The target is a bacterial protein of the carboxymuconolactone decarboxylase family.

Target sequence: MNGNLSEIQAELIAIGAAVAAGCEPCLRTHVRQARAIGLTDAELRMAVAVARKVKETPARLILEAAERLLAQGTESPAPPSESGCCG

Starting design, a 91-residue minibinder: MSAKEEFKEMKKAAMESFKEDAKEIKEELKGSGYKVWKEVAKFLLKIGVTLYGGQYLSQLGKNSEDKEELLEMYKEMIEEMEEEAEKILNS

A model of the two together, with the target as the first chain:
């Protein structure tokens, strides 16, 4: 019924975009439509996996930035003296 | 740190991470309908960079006199990601 390449691309992109945007109703609709045009669960899982990496990257970046800022944002305690070493 | 320097720092970290995503996606795409998935991956990576960079641009631009320059740097970032994703996914 609907098996042309551009429609397949459109549904895979729509699923990925729904995941990246966090829109569950969008995701539900497009999974249903993708199955109707013959996309397999393996293909749908691949679209989700791609979108997950893209969605998770901003979260990782902001957490890394937070760690950096917090390491800079407090004045360091005075460096310990060189004591504490047996050498 | 100026708004421009903050944007450059963000861009450096973000581009490195999104390029790594592109490499991992390429590995997961092996054996699939390669051409279709390449276009899907490129589009999603572009969306990711666009949203993350745009969020930064919005925040930095609220209190910056360098809005025009920040916008240009943002456009360059998006273009660079498109080019890098295409290069990585086509290799």
């Amino acid at each position: 019924m609907n098996g042309n390449l551009s429609e397949i691309q459109a549904e895979l992109i729509a699923i990925g975009a729904a995941v990246a945007a966090g829109c569950e109703p969008c995701l539900r609709t497009h999974v249903r439509q993708a199955r109707a045009i013959g996309l397999t669960d393996a293909e749908l899982r691949m679209a989700v996996a791609v979108a997950r990496k893209v969605k998770e990257t901003p979260a990782r970046l902001i957490l890394e930035a937070a760690e950096r800022l917090l390491a800079q944002g407090t004045e360091s305690p005075a460096p310990p003296s060189e004591s504490g070493c047996c050498g | 740190m100026s708004a421009k320097e903050e944007f450059k720092e963000m861009k450096k970290a973000a581009m490195e991470s999104f390029k790594e995503d592109a490499k991992e996606i390429k590995e997961e795409l092996k054996g699939s309908g390669y051409k279709v998935w390449k276009e899907v991956a490129k589009f999603l990576l572009k969306i990711g960079v666009t949203l993350y960079g745009g969020q930064y641009l919005s925040q930095l631009g609220k209190n910056s006199e360098d809005k025009e320059e920040l916008l240009e740097m943002y456009k360059e970032m998006i273009e660079e990601m498109e080019e890098e994703a295409e290069k990585i996914l086509n290799s």

All structures and binding effects here are model predictions, and experiments might show something different.

The binder sets two helices and their connecting loop against a helical face of the target. On its first helix, Asp21, Glu24 and Glu28 form salt bridges with target Arg60 and Lys53, while Phe18, Ile25 and Leu29 make nonpolar contacts. Its second helix runs from Trp37, near target Leu12 and Met46, to Tyr52, against target Pro58 and Leu61.

## Variant 1: Val40 to Asp, Tyr52 to Ile

With this pair of substitutions, predicted affinity is lower. In the starting design, binder Val40 touches target Leu12 and Ile13, and binder Tyr52 covers target Pro58 and Leu61. The variant cannot be placed reliably. Either a charge among nonpolar groups or the missing ring could be responsible.

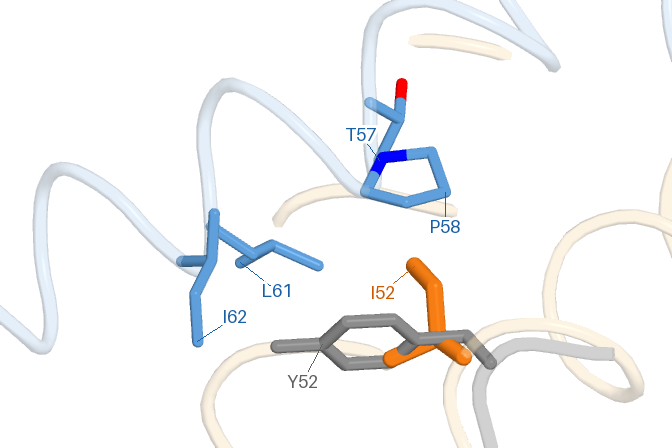
Tyr52 to Ile, overlaid on the earlier pose near target Pro58 and Leu61, with the old side chain gray, the new one orange and target residues blue. Here and below, any dashes link polar atoms that lie close in one sampled model; a bond that most other predictions lack is treated as absent in the text.

## Variant 2: Val36 to His

This substitution is expected to reduce affinity. Val36, in the binder's loop, touches target Leu5. Histidine is larger and more polar and may fit poorly in this arrangement, though no dependable pose shows where it goes.

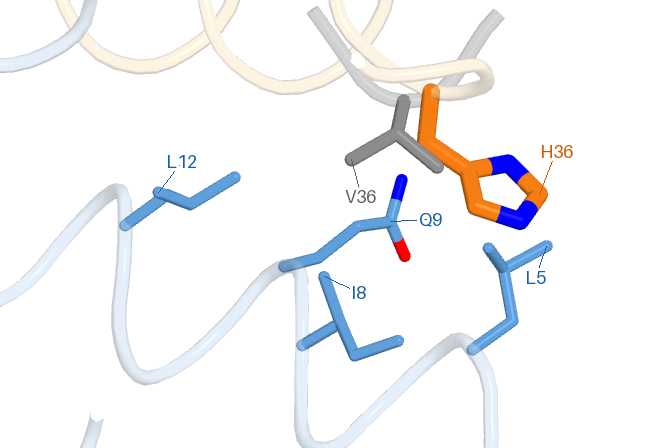
Val36 to His, overlaid on the earlier pose beside target Leu5, Ile8, Gln9 and Leu12.

## Variant 3: Leu44 to Lys

The variant is far less likely to bind, by the model. Binder Leu44 lies against target Gly16, Val50 and Ala51, which offer no partner for a charge. The variant's placement is uncertain, but burying lysine there is probably costly.

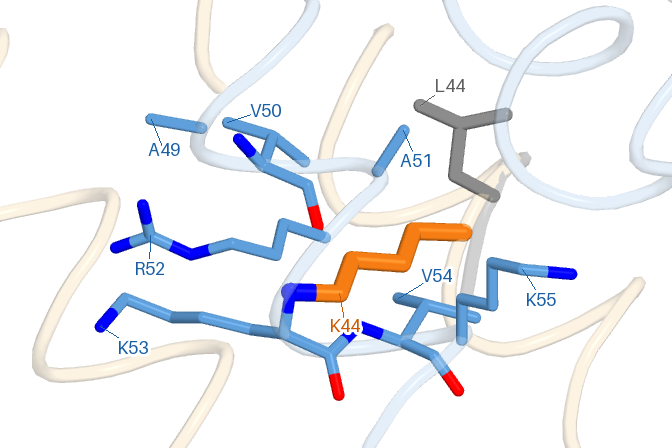
Leu44 to Lys, overlaid on the earlier pose near target Val50, Ala51 and Val54.

## Variant 4: Ser17 to Gly

Predicted affinity is much higher, and this becomes the working design. Ser17, on the binder's first helix, rests against target Leu61, whereas glycine only grazes target Thr57. Binder Asp21 also loses its salt bridge to target Arg60, and binder Leu44 its contact with target Val50. These losses do not explain the gain; perhaps removing the side chain lets the helix settle more comfortably.

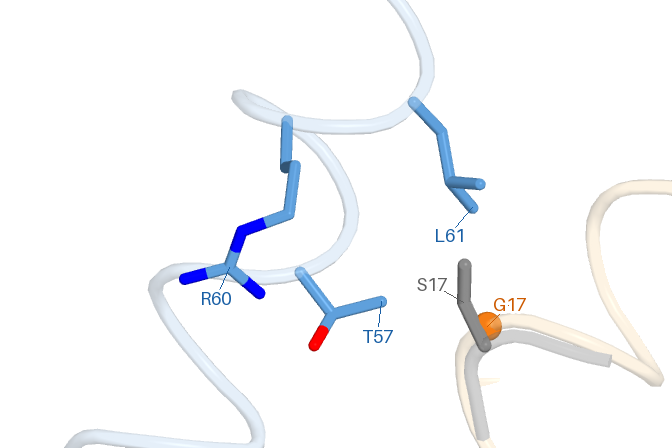
Ser17 to Gly, with target Thr57, Arg60 and Leu61.

## Variant 5: Ile25 to Lys

This variant badly underperforms the working design in silico. Binder Ile25 makes a nonpolar contact with target Val50. Lysine would bring a charge to that spot, close to the like-charged target Lys53, which may be why no clear binding arrangement emerges.

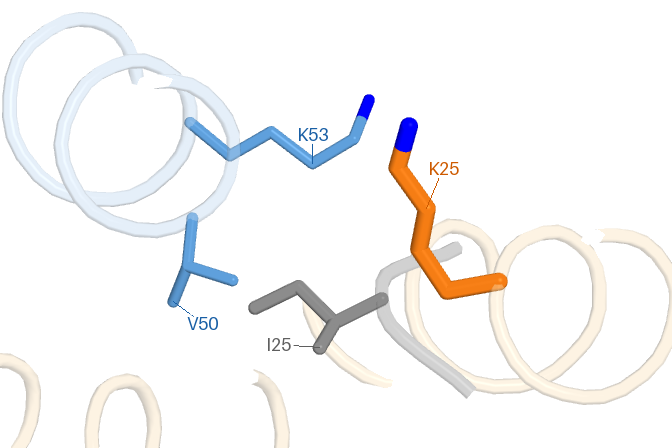
Ile25 to Lys, overlaid on the earlier pose by target Val50 and Lys53.

## Variant 6: Val36 to His, with Gly17 present

In this background, the substitution is expected to enhance affinity, and it is carried forward. Where valine touches target Leu5 and Gln9, histidine reaches Ile8, Gln9 and Leu12. The binder's Gly17 backbone gains a hydrogen bond to target Arg60, its Asp21 regains the salt bridge there, and its Ile25 meets target Lys53. Binder Trp37 gives up target Leu12, Glu43 and Ala47.

Only position 17 separates this variant from variant 2, suggesting that the ring's value depends on how the whole binder is seated.

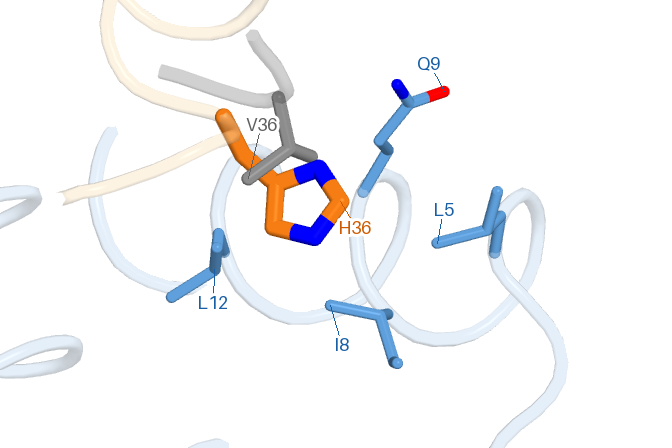
Val36 to His, with target Leu5, Ile8, Gln9 and Leu12.

## Variant 7: Ala41 to Arg

Predicted affinity drops sharply. Binder Ala41 just brushes target Val50, but a light contact need not mean spare room. The arginine variant has no trustworthy pose, plausibly because a long, charged side chain cannot fit there.

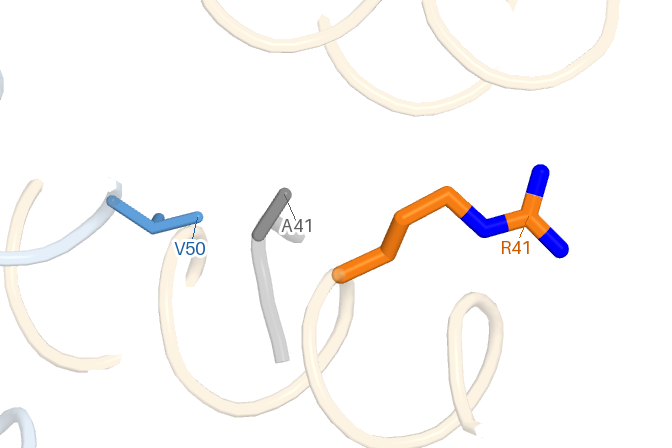
Ala41 to Arg, overlaid on the earlier pose next to target Val50.

## Variant 8: Tyr52 to Arg

By the model, binding becomes much less likely. The binder's tyrosine offers a broad ring to target Pro58 and Leu61, and flexible, charged arginine is probably a poor replacement. As with the earlier variant lacking this ring, the complex is left unresolved.

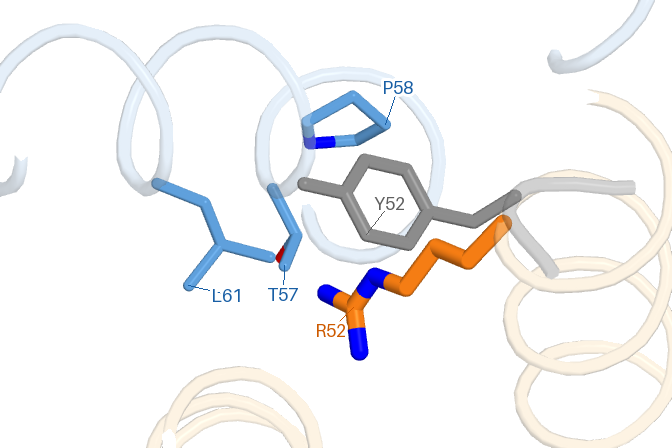
Tyr52 to Arg, overlaid on the earlier pose near target Thr57, Pro58 and Leu61.

## Variant 9: Asp21 to Asn, Leu29 to Tyr

Together these underperform in silico. Binder Asn21 keeps the hydrogen bond to target Thr57 and adds one to the backbone of target Lys53, but cannot form aspartate's salt bridge with target Arg60. Binder Tyr29 retains target Met46 and also reaches Val50. Elsewhere, binder Gly17 loses its hydrogen bond to target Arg60, and binder Glu24 its packing against target Lys53. Releasing Arg60 is a plausible cost, although neither substitution is tested alone.

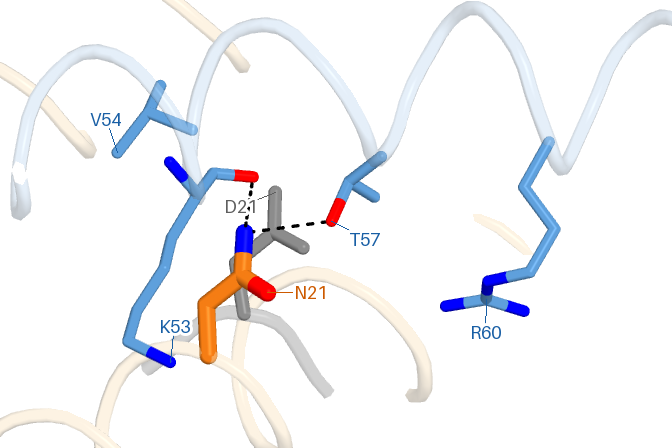
Asp21 to Asn, with target Lys53, Val54, Thr57 and Arg60.

## Variant 10: Leu45 to Asn

A large reduction in affinity is expected. Binder Leu45 meets target Val54, hydrocarbon against hydrocarbon. Asparagine is shorter, polar and less suited to a helix, any of which could explain why the model cannot seat the variant with confidence.

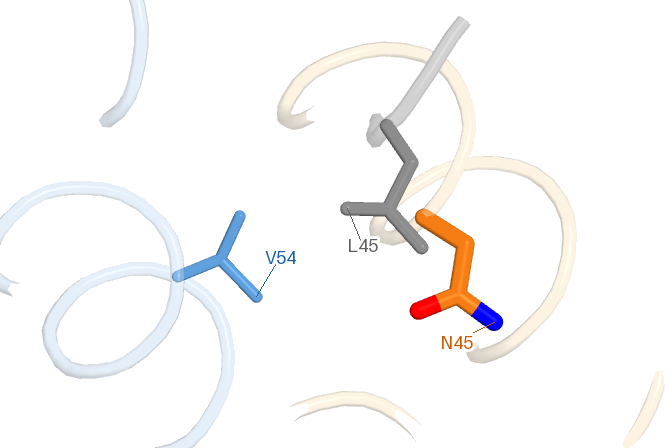
Leu45 to Asn, beside target Val54.

## Variant 11: Glu28 to Pro

Predicted affinity is far lower. Binder Glu28 forms a salt bridge with target Lys53. Proline removes the charge and lacks the backbone hydrogen a helix needs, so the fold may suffer too. The pose is too uncertain to separate these effects.

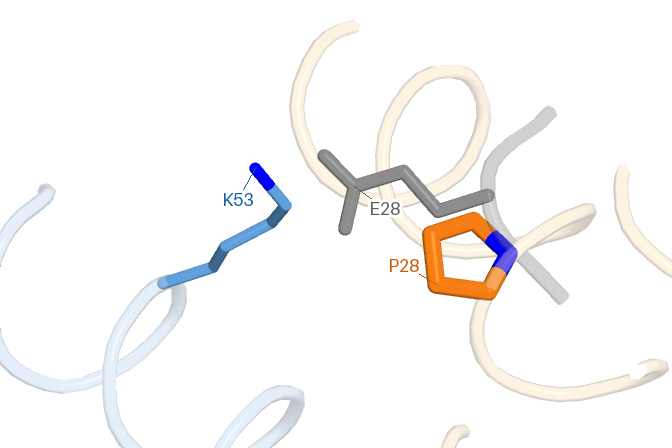
Glu28 to Pro, overlaid on the earlier pose near target Lys53.

## Variant 12: Tyr34 to Phe, Ala41 to Glu

The pair performs much worse in silico, with no reliable placement. Tyr34, in the binder's loop, contacts target Glu43 and Met46, and phenylalanine removes only its hydroxyl. Binder Glu41 would put bulk and charge beside target Val50, as arginine would. That makes it the likelier cause, but it is not isolated.

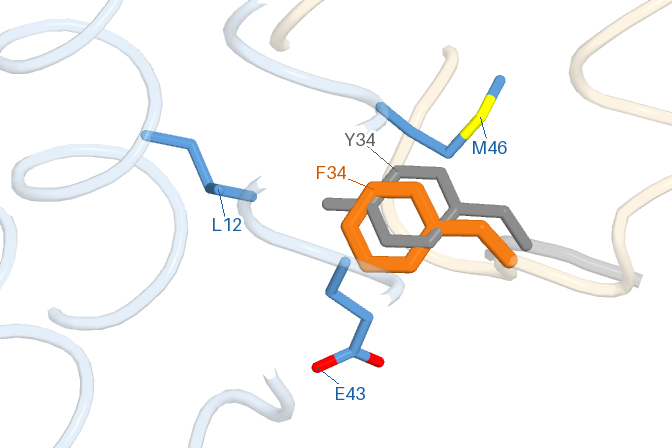
Tyr34 to Phe, with target Leu12, Glu43 and Met46.

## Variant 13: Glu39 to Arg

This substitution is expected to reduce affinity greatly. Binder Glu39 lies against target Gln9 without a salt bridge, so its contacts offer little explanation, and the variant's pose is unclear. Arginine's length or positive charge may be unwelcome here.

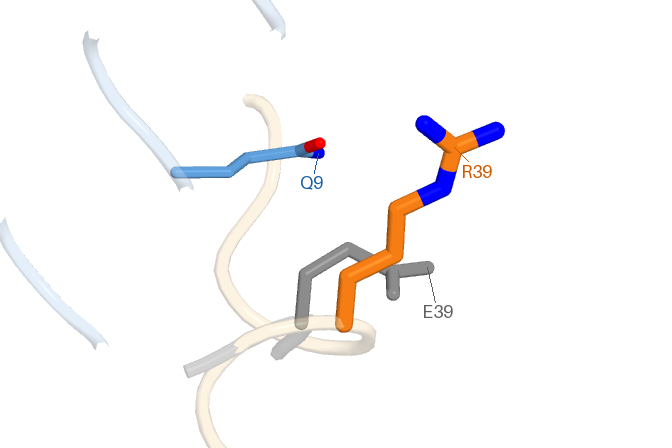
Glu39 to Arg, next to target Gln9.

## Variant 14: Glu39 to Ile, Phe43 to Glu

The combination is more likely to bind, by the model, and becomes the working design. Binder Ile39 still touches target Gln9, and binder Glu43 touches target Ile13 as phenylalanine does. The new contacts arise further along the helix: binder Leu44 reaches target Ile13, and binder Leu51 reaches target Ala20. The helix may be settling closer, though neither substitution can be credited alone.

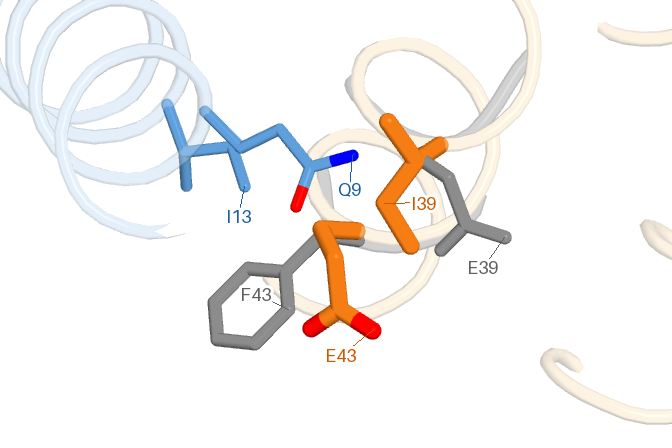
Glu39 to Ile and Phe43 to Glu, with target Gln9 and Ile13.

## Variant 15: Leu44 to Tyr

Predicted affinity falls steeply, and no firm pose remains. Binder Leu44 now fits among target Ile13, Gly16, Val50 and Ala51. Tyrosine is bulkier and carries a hydroxyl. Taken with the lysine result, this suggests a snug hollow that suits a medium-sized nonpolar side chain.

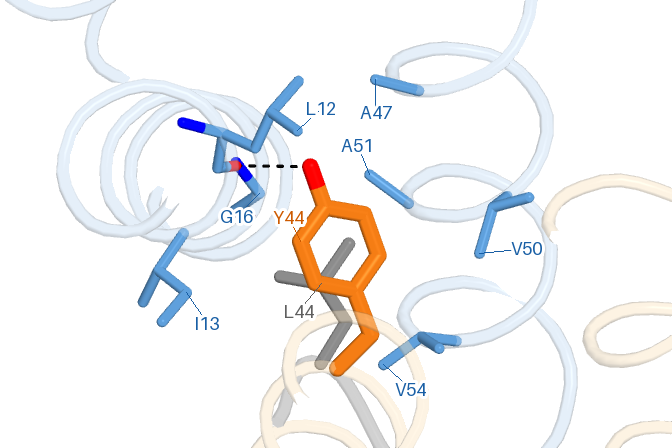
Leu44 to Tyr, among target Ile13, Gly16, Val50 and Ala51.

## Variant 16: Val40 to Thr

The variant underperforms by a wide margin in silico. Binder Val40 contacts target Leu12, Met46 and Ala47, but threonine keeps only Ala47, and binder Leu51 loses target Ala20. Since valine and threonine have nearly the same shape, polarity is the likely problem, consistent with the earlier variant containing Asp40.

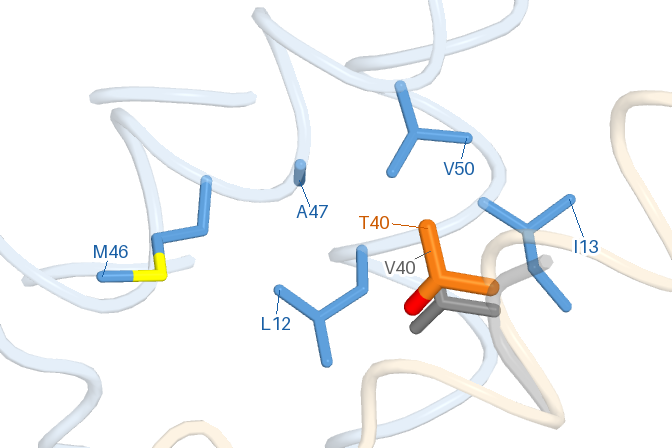
Val40 to Thr, with target Leu12, Ile13, Met46, Ala47 and Val50.

## The final design

Variant 14 is the best overall, carrying Gly17, His36, Ile39 and Glu43. Its interface is confidently modelled, and its predicted affinity is much higher than that of the starting design.

Final sequence: MSAKEEFKEMKKAAMEGFKEDAKEIKEELKGSGYKHWKIVAKELLKIGVTLYGGQYLSQLGKNSEDKEELLEMYKEMIEEMEEEAEKILNS

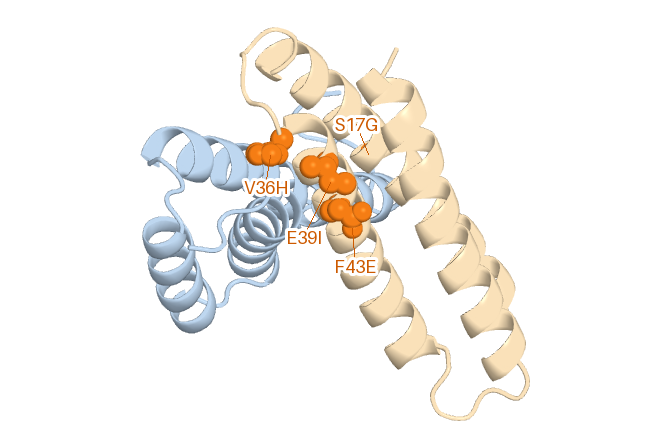
The final complex, with the target pale blue, the binder pale orange and side chains that differ from the start as orange spheres.

## What this target wants

The predictions favor a closely fitted nonpolar core: binder Val40 against target Leu12, Met46 and Ala47, Leu44 in the hollow by target Gly16, Ile25 on target Val50, and Leu45 on target Val54. They also favor a small residue at binder position 41 and a ring at 52, over target Pro58 and Leu61.

Along the edge, the favored design has acidic binder residues at 20 and 21 facing target Arg60, and at 24 and 28 facing target Lys53. Glycine is preferred to serine at binder position 17, and histidine at 36 helps only with that glycine present. Binder Ile39 and Glu43 are supported as a pair.

The predictions argue against charged or polar groups in the binder's core, even one as small as threonine at 40, and against extra bulk at 41 or 44, arginine at 39 or 52, and proline at 28.